Client: A tyrosine sits beside a hydrophobic patch and a cluster of acidic residues on my target, a ferredoxin domain oxidoreductase from Sphingomonadaceae. My design is a 91-residue minibinder.

Target: MVSIESEVAIITADLEVVLGGTDHNLSWSSAHSLVAVMLQADLTPPFSCLVGKCGACLCTLVEGQVSMDHNEVLDDGDIAEGYVLGCQAKPLTPNVKITFD

Starting design: GPPYRHAQIPLDVDENGNPIYYPGTYMTVESEEDEEILRLVATHIARRNKGFPVDLSKISPEVYRRARRILERNGNALARFMLRKLERLVQ

The two are predicted to dock like this:
């Protein structure tokens, strides 16, 4: 059986995000970036360009995996160290922990 | 302590290597002098990241020390990222 629908897999992650010293627990659909889901939850994440060019949305991945749709800021070493552009990030695993602190 | 300022800093450069200031990109500093220091360092980091030549003579030991202090006091993920880039830049 050949599956064409596999090109888009929407997953929902349990997200723990630390912002300004406060832990937030959110449901994070891969249809939305990290910044988008935080804004929808009435949080104030840092961002500016929203297109992966600046780095204002930079955060650190503590647990789990994310993809980034576009990235003009982070090199391979930065990614290996866990840095993430929050405006471009989508969850790849069911549990993700991120800190902006 | 002195009142804090919110310094707009450049995190990107254009095709000529000139700094780009996107809205909403701020760091907390304590003076205009520290703001200028942070902008200088951020511009060097952005230029290096985009493959432009950088003039390291502008990053004196005094500039490095003050920039390090500013970034350590901010202490967030972006500040730590910039500090790591600054350390790599001056090696």
């Amino acid at each position: 059986m050949v599956s064409i629908e596999s090109e888009v897999a929407i997953i929902t992650a349990d997200l723990e995000v630390v912002l300004g010293g406060t832990d937030h627990n959110l449901s994070w659909s891969s249809a939305h970036s990290l910044v988008a889901v935080m804004l929808q939850a009435d949080l104030t994440p840092p961002f500016s360009c929203l297109v992966g060019k600046c780095g204002a949305c930079l955060c650190t991945l503590v647990e789990g995996q994310v993809s980034m749709d576009h990235n003009e800021v982070l090199d391979d070493g930065d990614i290996a160290e866990g840095y993430v552009l929050g405006c471009q990030a989508k969850p790849l695993t069911p549990n993700v922990k991120i800190t902006f602190d | 302590g002195p009142p804090y300022r919110h310094a707009q800093i450049p995190l990107d450069v254009d095709e000529n290597g000139n700094p780009i200031y996107y809205p909403g990109t701020y760091m907390t500093v304590e003076s205009e002098e520290d703001e200028e220091i942070l902008r200088l360092v951020a511009t060097h980091i952005a230029r290096r990241n985009k493959g432009f030549p950088v003039d390291l003579s502008k990053i004196s030991p005094e500039v490095y020390r003050r920039a390090r202090r500013i970034l350590e006091r901010n202490g967030n993920a972006l500040a730590r990222f910039m500090l790591r880039k600054l350390e790599r830049l001056v090696q």

Consultant: Every structure and binding change here is a computational prediction, not an observation. Each step is compared with the parent, the best design so far.

Client: Binder loop residue Leu11 rests against target Cys54, Gly55 and Ala56. How does valine in place of Leu11 compare?

Consultant: It probably underperforms the parent. Valine only grazes Cys54 and Gly55, and binder Pro23 loses its hydrogen bond to target Ser48. The shorter side chain may lack reach.

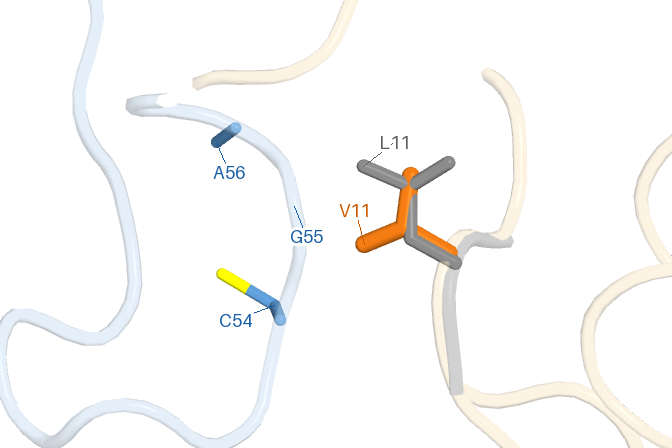
Valine (orange) in place of Leu11 (gray), with target Cys54, Gly55 and Ala56 (blue). In every panel, a dashed line is a polar contact in that particular model; the text counts only contacts that most of the models share.

Client: Asn49, in the binder's first helix, hydrogen-bonds to the target's Glu72 backbone. Is glutamine in place of Asn49 likely to harm binding?

Consultant: No, likely neutral, so the parent stays. Glutamine bonds to the target's Val73 backbone instead, perhaps a fair exchange, although binder Lys50 loses its salt bridge.

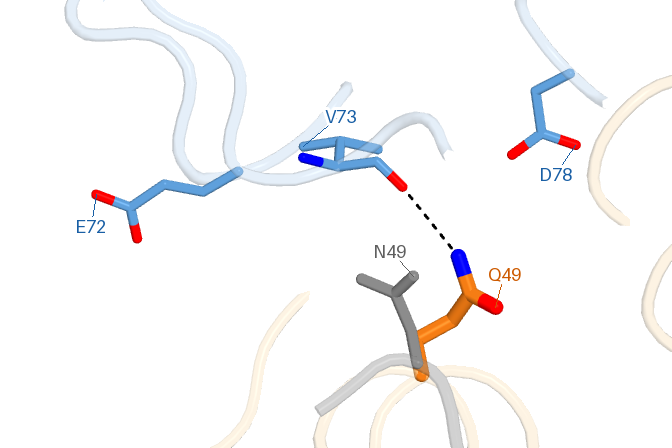
Glutamine in place of Asn49, with target Glu72, Val73 and Asp78.

Client: Binder Leu11 contacts target Cys54 through Ala56, and binder loop residue Tyr22 contacts target Cys49 and Cys54. Do alanine in place of Leu11 and lysine in place of Tyr22 reinforce the interaction?

Consultant: No, it is predicted to be undermined. Alanine gains a backbone bond to target Gly55 and lysine meets target Ser48, but both leave the cysteines. Lost hydrophobic cover may matter, though neither replacement is isolated.

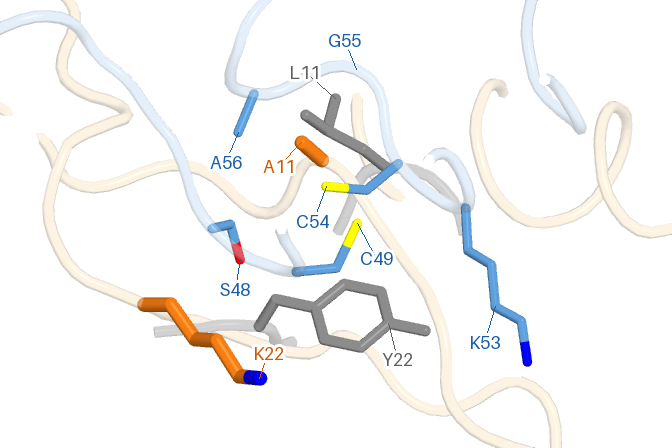
Alanine in place of Leu11 and lysine in place of Tyr22, near target Ser48, Cys49, Cys54 and Gly55.

Client: Arg84, in the binder's third helix, forms a salt bridge with target Glu81. Is complex formation favoured or disfavoured by leucine in place of Arg84?

Consultant: Neither, by prediction, so arginine stays. Leucine merely brushes target Asp78, Glu81 and Tyr83, suggesting that the bridge contributes little.

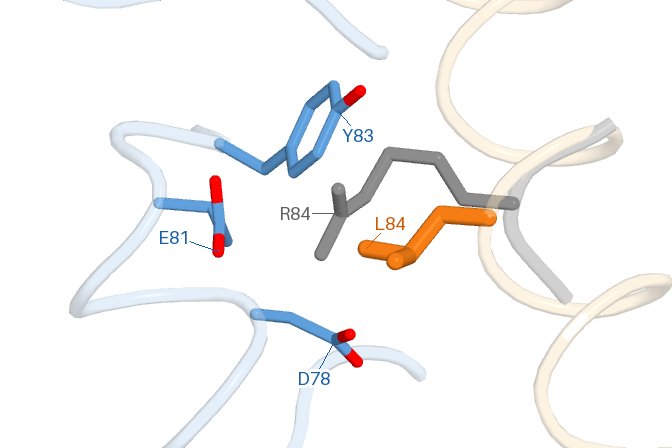
Leucine in place of Arg84, with target Asp78, Glu81 and Tyr83.

Client: Neighbouring binder Lys85 pairs with target Asp75 and Asp78. How does tyrosine in place of Lys85 fare?

Consultant: It probably underperforms the parent. Tyrosine hydrogen-bonds to both aspartates, but they seem to prefer a positive charge. Binder Lys50's salt bridge also disappears.

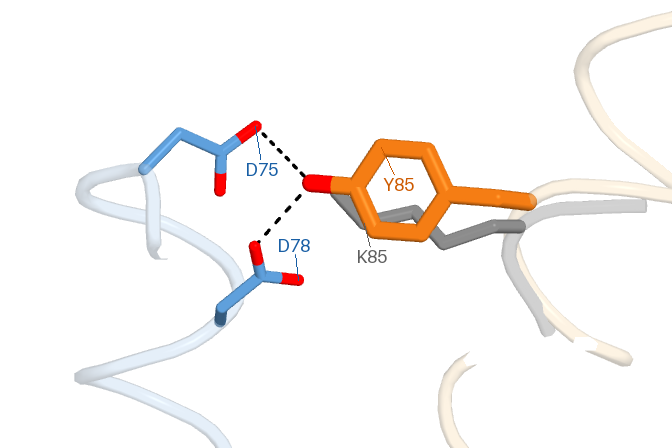
Tyrosine in place of Lys85, with target Asp75 and Asp78.

Client: Binder Asn49 bonds to target Glu72, while Phe81, in the binder's third helix, nestles among target Leu58, Val73, Leu74, Asp78 and Tyr83. Are valine in place of Asn49 and isoleucine in place of Phe81 harmful?

Consultant: Yes, they are predicted to be very harmful. No reliable bound arrangement emerges to explain why. Losing the amide, the aromatic ring or both could be responsible.

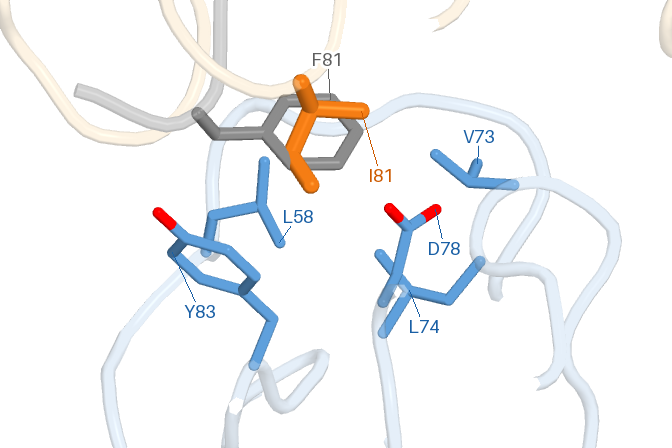
Isoleucine in place of Phe81, with target Leu58, Val73, Leu74, Asp78 and Tyr83.

Client: Binder Leu11 and Tyr22 both lie against target Cys54. Is the interaction reinforced by isoleucine in place of Leu11 and tryptophan in place of Tyr22?

Consultant: No, the expectation is a weaker interaction. The binder's placement is too uncertain to read contacts, but hydrophobic character alone seems insufficient.

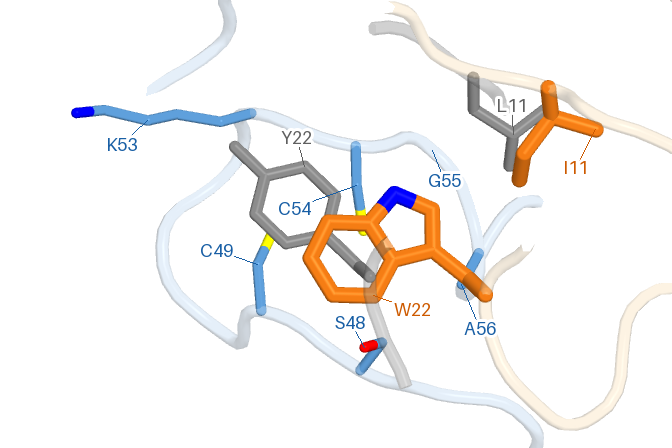
Isoleucine in place of Leu11 and tryptophan in place of Tyr22, near target Cys49 and Cys54.

Client: Binder Leu11 covers the target's Cys54 loop, and Lys50, in the binder's first helix, pairs with target Glu72. Do threonine in place of Leu11 and leucine in place of Lys50 favour or disfavour the complex?

Consultant: They are predicted to disfavour it. Threonine hardly reaches target Cys54 and Gly55, and leucine finds no lasting partner. Either loss could contribute.

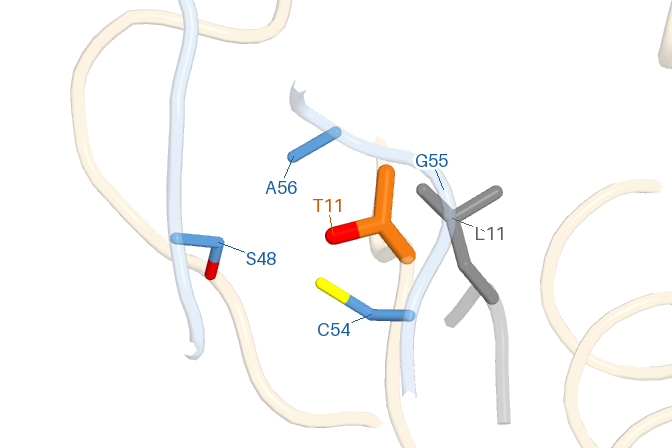
Threonine in place of Leu11, with target Ser48, Cys54, Gly55 and Ala56.

Client: In the binder's third helix, Leu78 skims target Gly55 and Leu58, and Arg80 bonds to the target's Asp101 backbone. Are aspartate in place of Leu78 and glutamate in place of Arg80 harmful?

Consultant: Yes, the computed harm is large. There is no dependable structure to inspect, but adding two negative charges near an acidic surface plausibly causes repulsion.

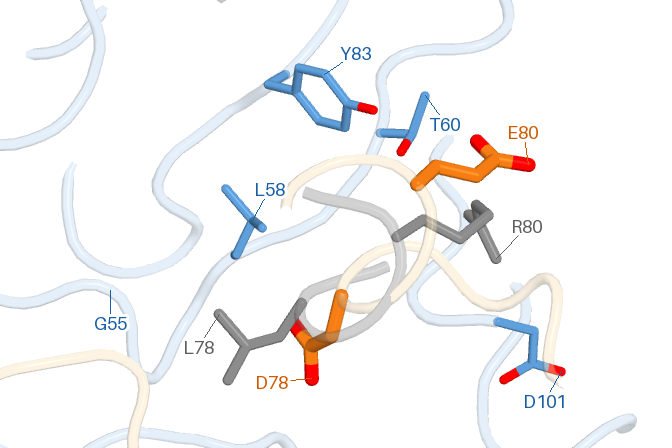
Aspartate in place of Leu78 and glutamate in place of Arg80, near target Gly55, Leu58 and Asp101.

Client: Binder Arg84 still pairs with target Glu81. How does glutamate in place of Arg84 compare?

Consultant: It probably outperforms the parent, and becomes the new one. Glutamate lies against target Tyr83 and hydrogen-bonds to it, which apparently outweighs the like charge of nearby Glu81.

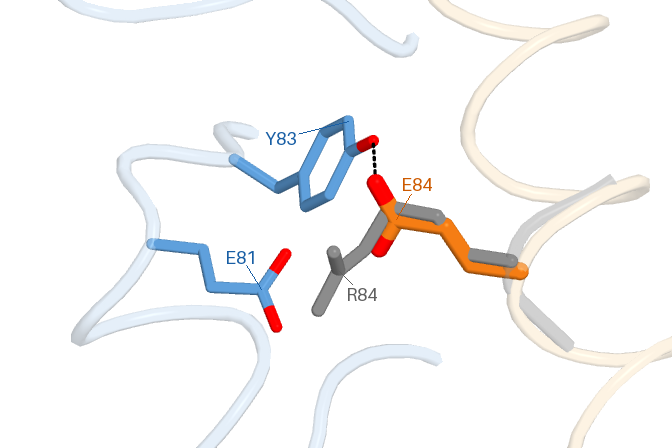
Glutamate in place of Arg84, with target Glu81 and Tyr83.

Client: In this parent, binder Leu11 touches target Cys54 and Ala56. Does valine in place of Leu11 reinforce the interaction here?

Consultant: No, it is predicted to undermine it. Valine keeps only Cys54, and binder Tyr22 leaves target Cys49. Again, leucine's shape seems to fit better.

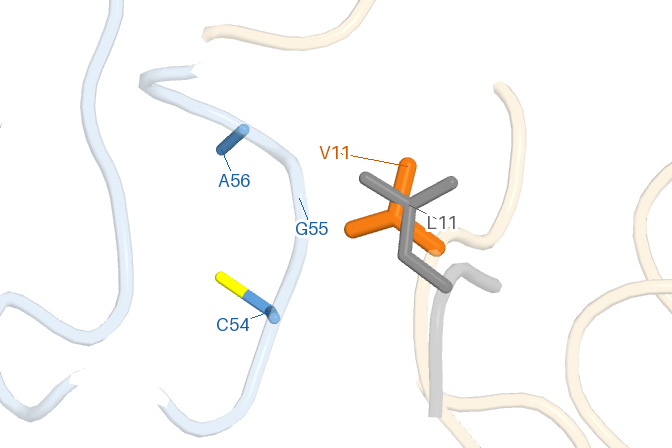
Valine in place of Leu11, with target Cys54, Gly55 and Ala56.

Client: Binder Lys50 leans on target Glu72 in a salt bridge. Is the complex favoured or disfavoured by asparagine in place of Lys50?

Consultant: Disfavoured, the prediction says. Asparagine makes no consistent target contact, probably because it lacks both lysine's length and its charge.

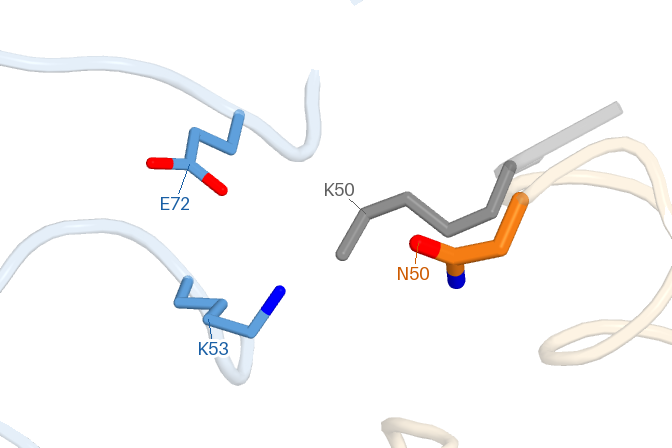
Asparagine in place of Lys50, with target Lys53 and Glu72.

Client: Binder Arg80 bonds to the target's Asp101 backbone. How does lysine in place of Arg80 fare?

Consultant: It probably matches the parent, which stays. Lysine only brushes target Tyr83 and Asp101, so that hydrogen bond looks dispensable, at least while the positive charge remains.

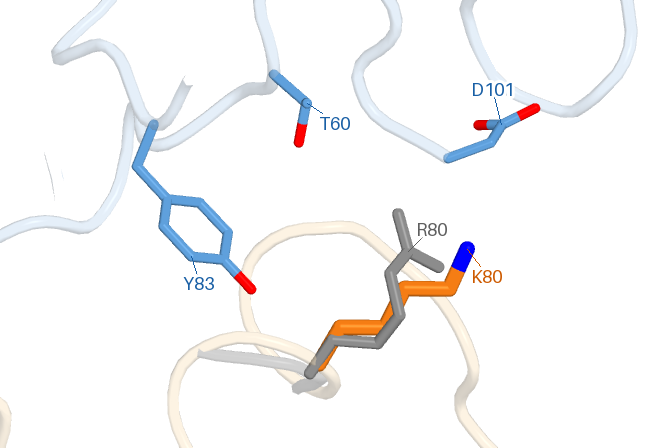
Lysine in place of Arg80, with target Thr60, Tyr83 and Asp101.

Client: Binder Leu78 makes only glancing contact with target Gly55 and Leu58. Is arginine in place of Leu78 harmful?

Consultant: No, it is predicted to be beneficial and is carried forward. Arginine hydrogen-bonds to the Gly55 backbone and rests on target Ala56, while binder Asp12 meets target Lys53. The long hydrogen-bond donor may anchor this loop, even though binder Leu11 loses its packing there.

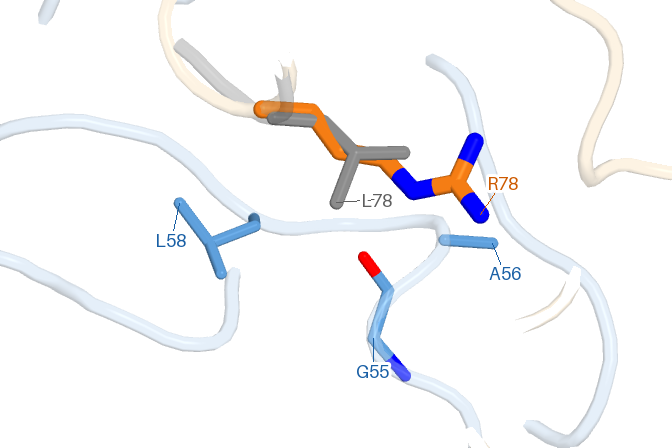
Arginine in place of Leu78, with target Gly55, Ala56 and Leu58.

Client: Ala77, in the binder's third helix, touches target Cys59 and Phe100, sharing a backbone bond with the latter. Binder Phe81 covers the patch around target Val73. Do serine in place of Ala77 and tyrosine in place of Phe81 reinforce the interaction?

Consultant: Yes, reinforcement is predicted, and both join the parent. Serine adds hydrogen bonds to target Thr60 and the backbones of Thr99 and Asp101; tyrosine adds one to the Val73 backbone. Binder Asn49 and Arg88 lose their links to target Glu72 and Asp75, respectively. The hydroxyls probably help by adding bonds while preserving packing, but neither can be credited alone.

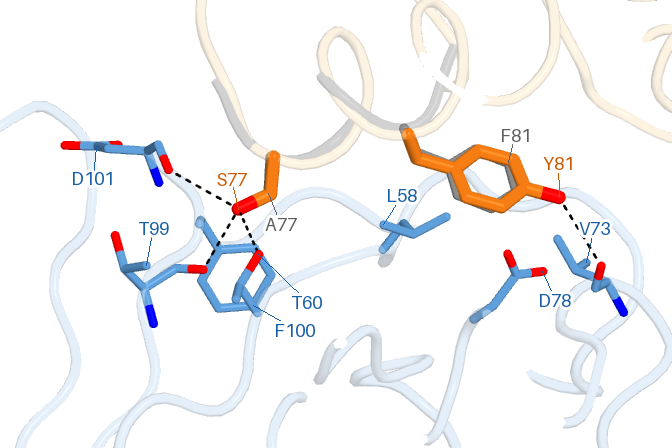
Serine in place of Ala77 and tyrosine in place of Phe81, near target Thr60, Val73, Thr99, Phe100 and Asp101.

Client: Binder Leu11 now shares a backbone hydrogen bond with target Cys54. Is the complex favoured or disfavoured by methionine in place of Leu11?

Consultant: Strongly disfavoured, as modelled. Methionine touches target Gly55 but loses that bond, and binder Asp12, Thr25 and Lys50 lose contacts too. The longer side chain may displace the binder's loop.

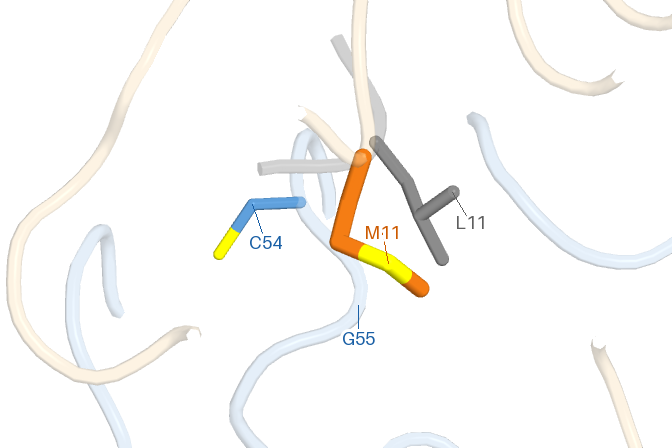
Methionine in place of Leu11, with target Cys54 and Gly55.

Client: Which design comes out best?

Consultant: The one carrying Ser77, Arg78, Tyr81 and Glu84, all in the binder's third helix. It is predicted to bind far better than the start, with a confidently modelled interface.

Final design: GPPYRHAQIPLDVDENGNPIYYPGTYMTVESEEDEEILRLVATHIARRNKGFPVDLSKISPEVYRRARRILERNGNSRARYMLEKLERLVQ

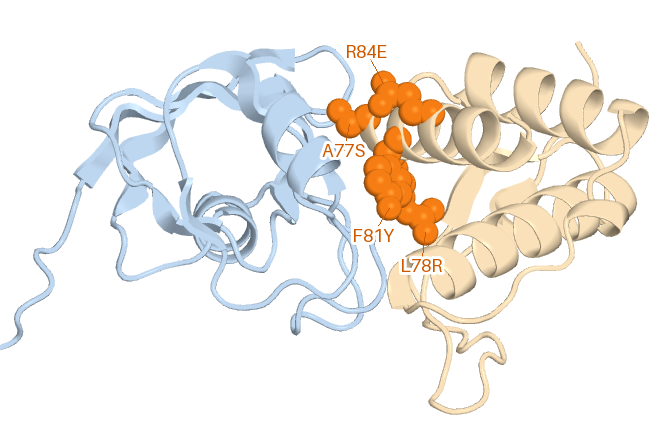
The final complex, with the target pale blue, the binder pale orange and the changed side chains as orange spheres.

Client: What does this target want from a binder?

Consultant: The predictions favour a third helix that combines packing with hydrogen bonds. That means an aromatic ring at binder position 81 on the hydrophobic patch, preferably tyrosine together with serine at 77, plus arginine at 78 reaching target Gly55 and glutamate at 84 meeting target Tyr83. They also favour keeping binder Lys50 and Lys85 opposite the target's acids, and binder Leu11 and probably Tyr22 by its cysteines.

Binder position 49 tolerates glutamine, and 80 tolerates lysine. The predictions argue against reshaping Leu11, neutralising Lys50 or Lys85, making 78 and 80 acidic together, or pairing valine at 49 with isoleucine at 81.